# Reshaping a nanobody interface against a DUF192 protein

The target was a DUF192 domain-containing protein from a candidate division Zixibacteria bacterium, possibly one domain of a longer chain.

Target sequence: MSEKDKLENNTDEPALLAVNVSKEKTVLAQRVEWAGTSAGRRHGLLGRSELDPEEGMYLAPCQWIHTFWMKFPIDVLFLAKNGRVMAIHHSLRPFRLSRPVLRAQGVLELAAGRARATNTEIGDIVEFWEERVR

Starting nanobody (VHH): EVQLQASGGGLVQPGGSLRLSCAASGITVSDYSMSWYRQAPGKQREVVATISINGNTRYQDSVEGRFTISRDMAKNTVYLQMNSLKPEDTAVYFCNAKNVFPGYYNYWGQGTQVTVSS

In silico complex, binder last:
Amino acid sequence: MSEKDKLENNTDEPALLAVNVSKEKTVLAQRVEWAGTSAGRRHGLLGRSELDPEEGMYLAPCQWIHTFWMKFPIDVLFLAKNGRVMAIHHSLRPFRLSRPVLRAQGVLELAAGRARATNTEIGDIVEFWEERVR
Amino acid sequence: EVQLQASGGGLVQPGGSLRLSCAASGITVSDYSMSWYRQAPGKQREVVATISINGNTRYQDSVEGRFTISRDMAKNTVYLQMNSLKPEDTAVYFCNAKNVFPGYYNYWGQGTQVTVSS
Repeated sequence: MSEKDKLENNTDEPALLAVNVSKEKTVLAQRVEWAGTSAGRRHGLLGRSELDPEEGMYLAPCQWIHTFWMKFPIDVLFLAKNGRVMAIHHSLRPFRLSRPVLRAQGVLELAAGRARATNTEIGDIVEFWEERVR
Repeated sequence: EVQLQASGGGLVQPGGSLRLSCAASGITVSDYSMSWYRQAPGKQREVVATISINGNTRYQDSVEGRFTISRDMAKNTVYLQMNSLKPEDTAVYFCNAKNVFPGYYNYWGQGTQVTVSS
């Protein structure tokens, strides 16, 4: 394996399963897209008219977000490097600007209501699983 | 220079055991999601076991209860203990390290052959 693999942004990356391992491995989203490029981070969920309950977007590195140009509310989870939930914005409406979470590694965006439906709390650990292994 | 050195493969009879080792250099195994994949002739590579940066383990259904992934932080090494081996476990086994933060990193080791036959 060469160093090239770590330098390329792979737009064909498999969808990630987001799991709250602090809540009995409850699935937060079955299809999480990773937005690791500057272009991907800027475009996030823009242009979407809704987000299915099974869909999510993870933006990293990211310490704050805005919802300008979004057409629907979302749940926003700020995650540390190990996946610890540092902050939650429930049903963050369009045209909002979050406060920075300076120690966050990234932001997980979920359909509005998913965090409450899964009993996800600050301090919980979220993991991303690349392949479903029952 | 990241290197993942897989070893411990070999020929074994059904019901036997093997322990695979993946010695890492250039990375710290606890910073990565570490996995074992396998590829049998004519088949696509598949994940068999994963240990997350938080220490949580996951297994393919066909190996759960028989295989155990673990890591030794002091030796910077990941293991796959394979018990109750079956002919269907015959494959080349690969060690993999992935980190989705802050960028996407995906490192592969060279494979080690495991052959289970009577």

Both chains are numbered sequentially, without an antibody numbering scheme. Every structure and outcome here was computed, and none was measured.

The site lay largely on the target's strands. The nanobody's CDR2 loop met target Asn82, Glu127 and Trp129, while CDR3 reached Trp34, Tyr58, Gln105, Phe128 and Glu130. Mutations always refer to the nanobody. Each mutant was built on, and compared with, the best design up to that point, called the template.

## 1. S52D

The S52D mutant was predicted to bind far worse than the starting design. Ser52, in CDR2, had hydrogen-bonded to target Glu127, and with aspartate there no reliable complex could be modelled. Two neighbouring carboxylates probably repelled each other where a hydroxyl had been a suitable partner.

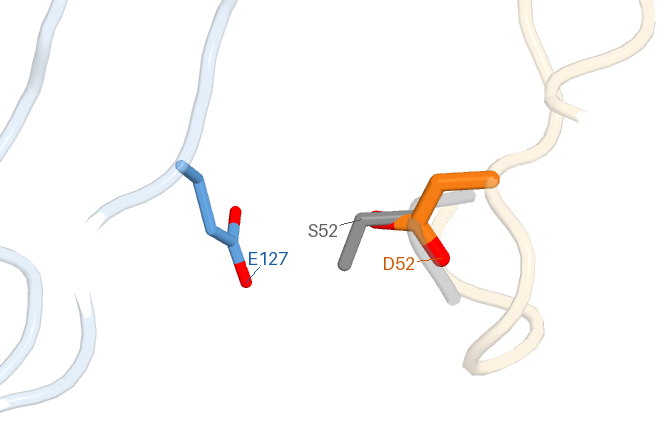
S52D is shown beside target Glu127, with the old side chain gray, the new one orange and target residues blue. Dashes in these pictures mark polar contacts in a single prediction; a bond that most other predictions lack is treated as absent in the text.

## 2. P102A

P102A scored above the template and replaced it. Pro102, in CDR3, had only grazed target Trp34, Ala60, Pro61 and Gln105, and alanine grazed Gln105 alone. The nanobody shifted, however: its Phe101 traded packing on target Tyr58 and Gln105 for Leu79 and Asn82, and formed a hydrogen bond from its backbone to Tyr58. Removing the rigid proline ring may have let the loop settle more favourably.

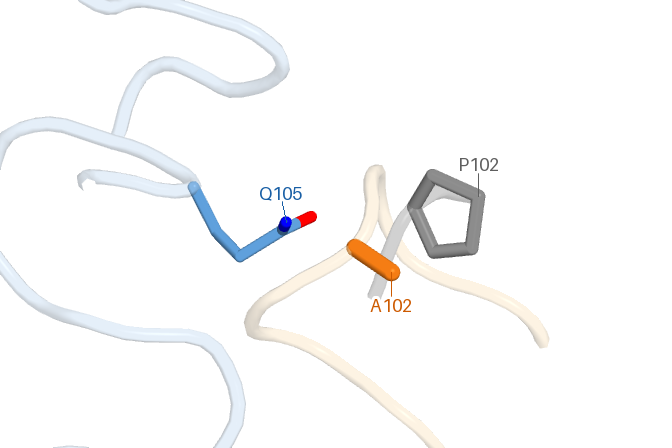
P102A is shown with target Gln105.

## 3. R58A

With R58A, the nanobody was predicted to bind better, and the mutation was kept. Arg58, in CDR2, had rested against target Trp129. Alanine preserved that contact and added Val133 and Arg134, perhaps because a small, neutral side chain could approach this arginine-bearing tail more closely. Elsewhere, nanobody Asn106 gained target Leu7, and Phe101 lost target Leu79.

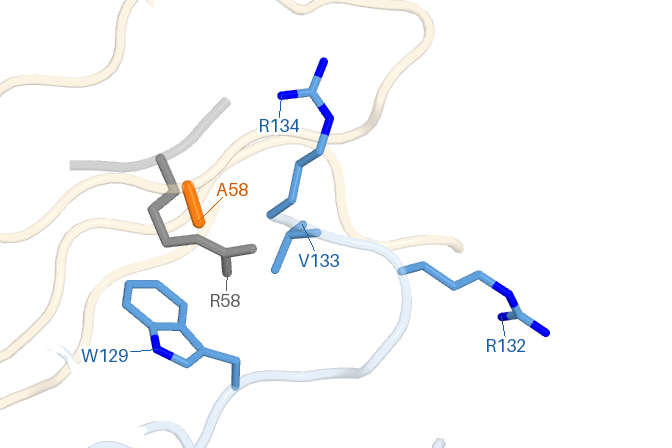
R58A is shown with target Trp129, Arg132, Val133 and Arg134.

## 4. S52R, Y104G and N106T

Combining S52R, Y104G and N106T gave a mutant that scored far below the template. No dependable binding position emerged. The mutations replaced the serine bonded to target Glu127, the tyrosine lying on target Leu7 and Trp34, and the asparagine touching Leu7. Arginine may have been too bulky at position 52 despite its complementary charge, but the three effects could not be separated.

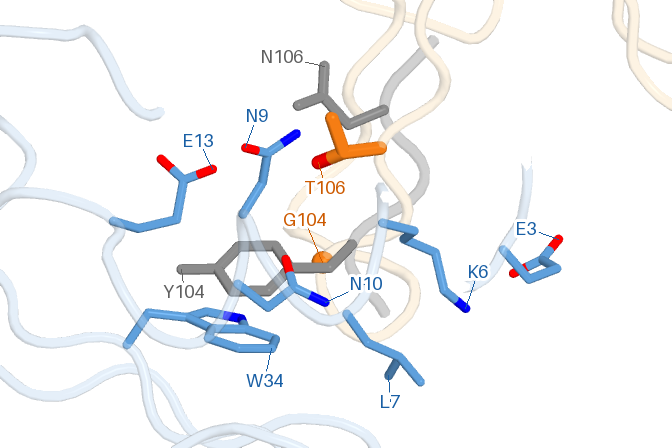
Y104G and N106T are shown near target Lys6, Leu7, Glu13 and Trp34.

## 5. F101L, Y104L and Y105G

The CDR3 mutant carrying F101L, Y104L and Y105G was predicted to bind better and became the template. Leu101 retained the backbone hydrogen bond to target Tyr58 and the packing on Asn82, Gly83 and Phe128, while exchanging Lys81 for Tyr58 and Leu79. Its branched side chain appeared to suit this largely hydrophobic pocket.

Leu104 only brushed target Trp34, where tyrosine had covered both Leu7 and Trp34, and position 105 made no lasting contact before or after. Nanobody Val100 also gained target Leu16. No single mutation could be credited with the improvement.

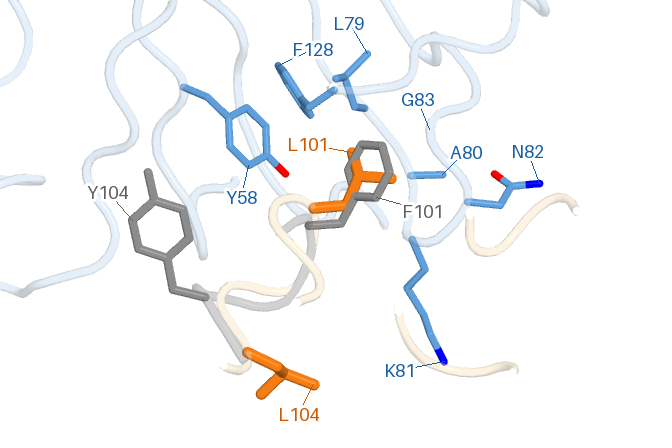
F101L and Y104L are shown with target residues including Tyr58, Leu79, Asn82 and Phe128.

## 6. L101E

L101E scored below the template. Glutamate maintained the backbone bond to target Tyr58 but packed only against Phe128. The likely costs were lost hydrophobic contact and a charge placed in nonpolar surroundings.

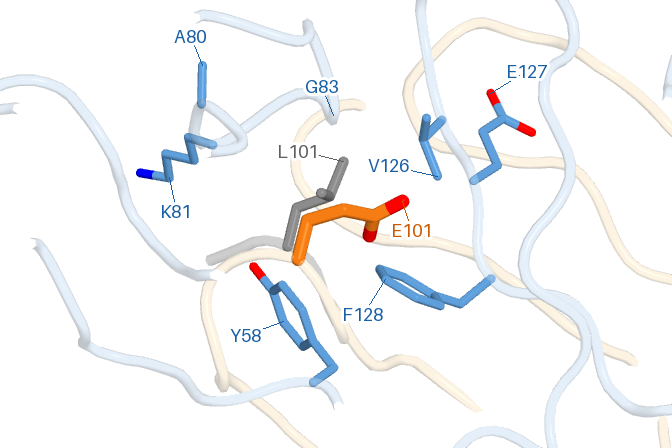
L101E is shown with target Tyr58, Lys81, Gly83 and Phe128.

## 7. A58D, V100M and L101T

Together, A58D, V100M and L101T were predicted to bind far worse. Asp58 formed a salt bridge with target Arg132 but gave up Val133 and Arg134. Met100 lost valine's contact with target Tyr58, and Thr101 packed only on target Lys81, although its backbone bond survived.

As the nanobody moved, it gained contacts with target Val21, Lys25 and Gln105, but Val47 left target Glu130 and Val133, and Tyr59 lost its backbone bond with target Arg134. The new salt bridge apparently could not offset the combined losses.

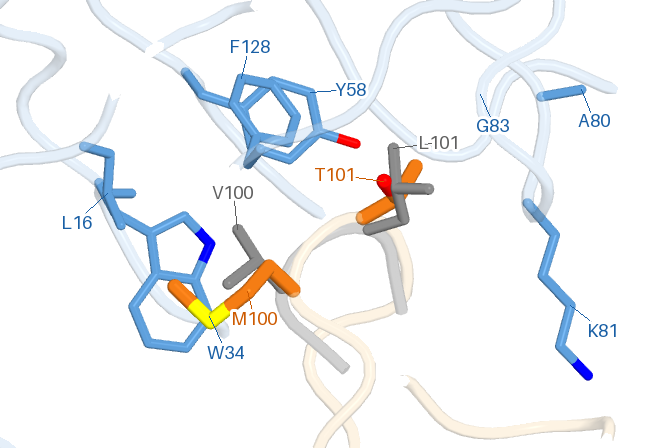
L101T and V100M are shown with target Leu16, Trp34, Tyr58, Lys81 and Phe128.

## 8. N54R, K98M and A102V

The mutant with N54R, K98M and A102V scored far below the template. Asn54 had hydrogen-bonded to target Glu127 and the backbone of Asn82, whereas arginine merely lay against Ile125. Met98 touched target Trp34 but could not replace lysine's salt bridge with Glu130. Val102 packed on target Lys81 and Gln105.

The complex rearranged, also breaking the salt bridge from nanobody Asp61 to target Arg134 and the packing of Asn56 on target Glu127. Losing several polar anchors plausibly outweighed the added packing, though the blame could not be apportioned.

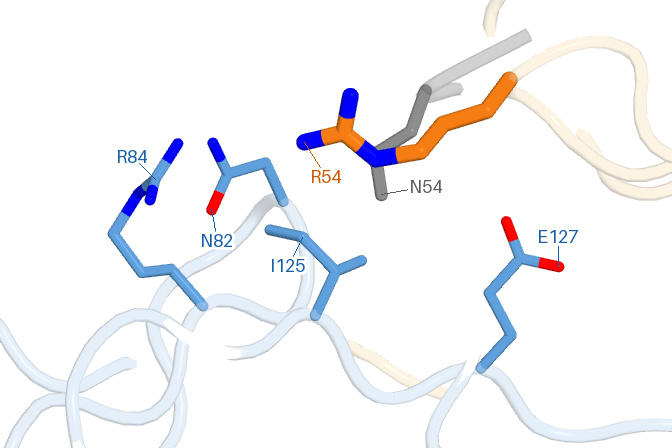
N54R is shown with target Asn82, Arg84, Ile125 and Glu127.

## 9. L101S

Serine at position 101 (L101S) was predicted to bind far worse. It kept the backbone bond to target Tyr58, but its only packing partner was Lys81, which nanobody Ala102 now touched too. The bond alone seemed insufficient once the pocket was left unfilled.

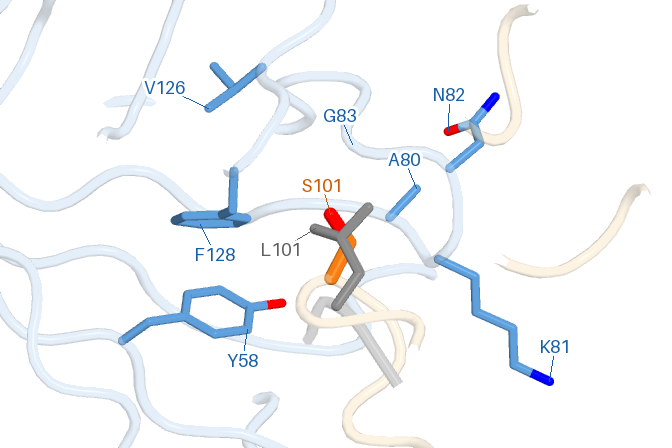
L101S is shown with target Tyr58, Lys81, Asn82 and Phe128.

## 10. A102T

The A102T mutant scored above the template and was carried forward. Threonine packed against target Gln105, which alanine had scarcely reached, suggesting that a modest branched side chain filled a gap. In CDR2, Asn56 also gained target Val21, and the backbone of Thr57 hydrogen-bonded to target Lys25.

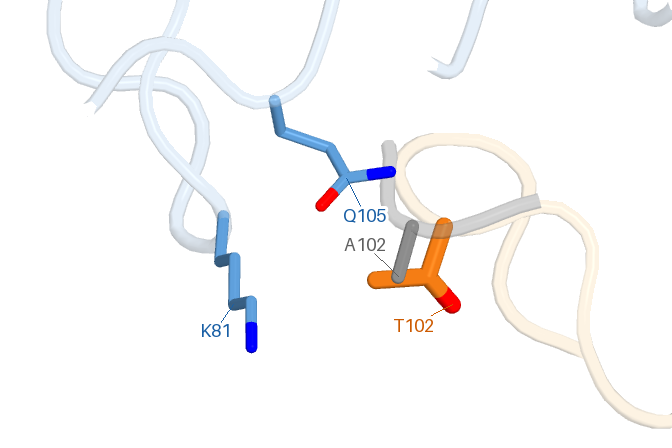
A102T is shown with target Lys81 and Gln105.

## 11. L101W

L101W was predicted to bind far worse than the template. Tryptophan touched all of leucine's partners plus target Lys81, Val126 and Glu127, and framework Phe94 reached target Met1. However, the backbone of residue 101 now bonded to target Gln105 instead of Tyr58. The large indole may have pushed the loop out of register, so that more contact did not mean a better fit.

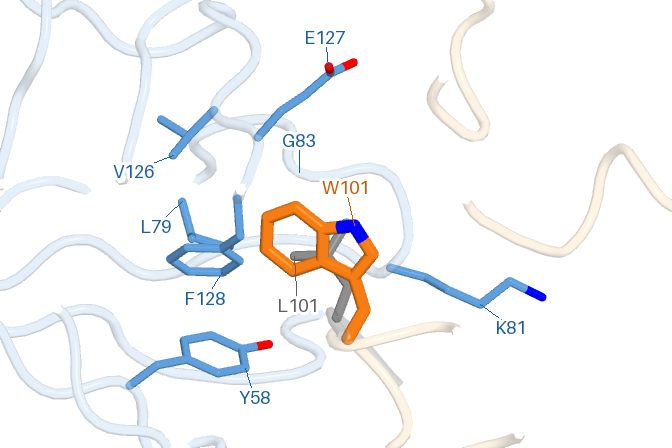
L101W is shown with target Tyr58, Leu79, Val126, Glu127 and Phe128.

## 12. Y59L

Y59L scored about level with the template, which was retained. This CDR2 residue met target Arg134 through a hydrogen bond between the two backbones. Leucine made the same bond, so the aromatic ring appeared dispensable.

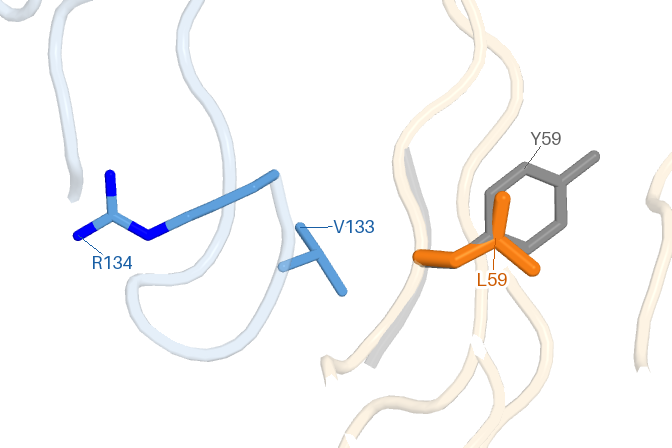
Y59L is shown with target Val133 and Arg134.

## 13. Y59P

Predicted binding was also essentially unchanged by Y59P, and the template stood. Proline, which has no backbone NH, lost the bond with target Arg134 and made only glancing contact with Arg132. That bond therefore seemed to contribute little.

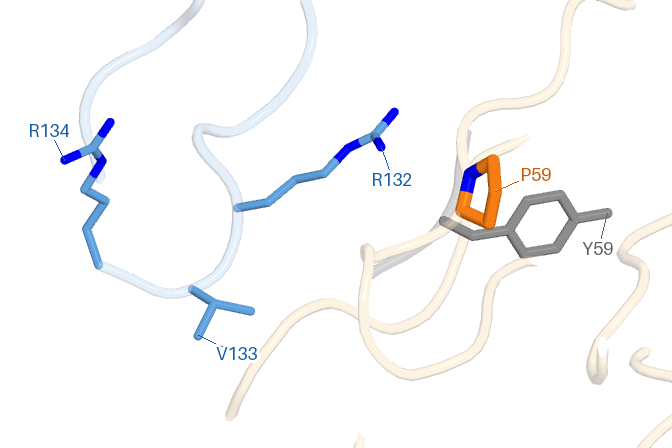
Y59P is shown with target Arg132, Val133 and Arg134.

## 14. S52A

The S52A mutant scored far below the template. Without the hydroxyl, residue 52 lost target Glu127 and held no stable contact. The nanobody shifted, pulling Ile53 and Asn54 off target Asn82 and Tyr37 off target Glu130. New contacts with target Pro14, Trp34 and Gln105 did not compensate. Since alanine adds neither bulk nor charge, the serine's hydrogen bond probably held CDR2 in place.

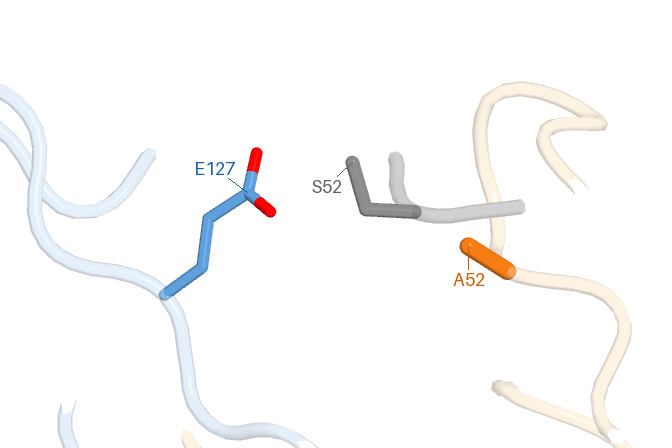
S52A is shown with target Glu127.

## 15. L101Y

L101Y was predicted to bind about as well as the template and was not adopted. Tyrosine traded packing on target Tyr58 and Leu79 for Lys81 and Val126, and hydrogen-bonded to the Val126 backbone. Unlike tryptophan, it kept its own backbone bond to Tyr58 while adding one to Gln105. Nanobody Thr57 lost its bond to target Lys25, and the gains and losses apparently balanced.

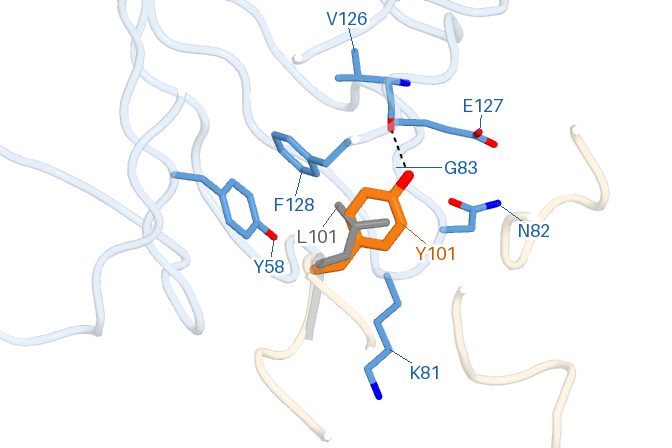
L101Y is shown with target Tyr58, Asn82, Val126 and Phe128.

## The resulting design

The best design came from mutant 10 and carried R58A, F101L, P102T, Y104L and Y105G relative to the start. It was predicted to bind far better than the starting nanobody, with a confidently modelled interface.

Final sequence: EVQLQASGGGLVQPGGSLRLSCAASGITVSDYSMSWYRQAPGKQREVVATISINGNTAYQDSVEGRFTISRDMAKNTVYLQMNSLKPEDTAVYFCNAKNVLTGLGNYWGQGTQVTVSS

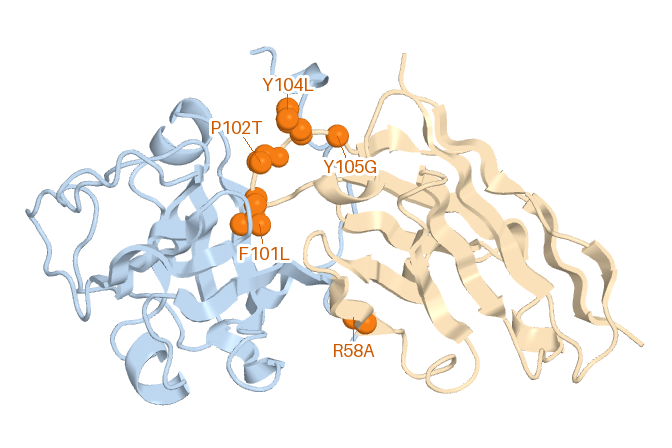
The final complex is shown with the target pale blue, the nanobody pale orange and the mutated side chains as orange spheres.

## What the target wanted

The predictions favoured small, neutral hydrogen-bond donors around target Glu127: Ser52 above all, accompanied by Asn54 and Asn56. Every mutant that replaced Ser52 scored far below its template. Target Glu130 was paired with Lys98 and Tyr37, although neither was tested alone.

At position 101, they favoured leucine or tyrosine, packed against target Asn82, Gly83 and Phe128 with the backbone bonded to Tyr58. Small polar residues, glutamate and the oversized tryptophan were the choices to avoid. Beside it, Val100 covered target Leu16 and Phe128, and position 102 did best with threonine against target Gln105.

Near the target's tail, the predictions preferred a compact alanine to arginine at position 58, while position 59 tolerated both replacements tried.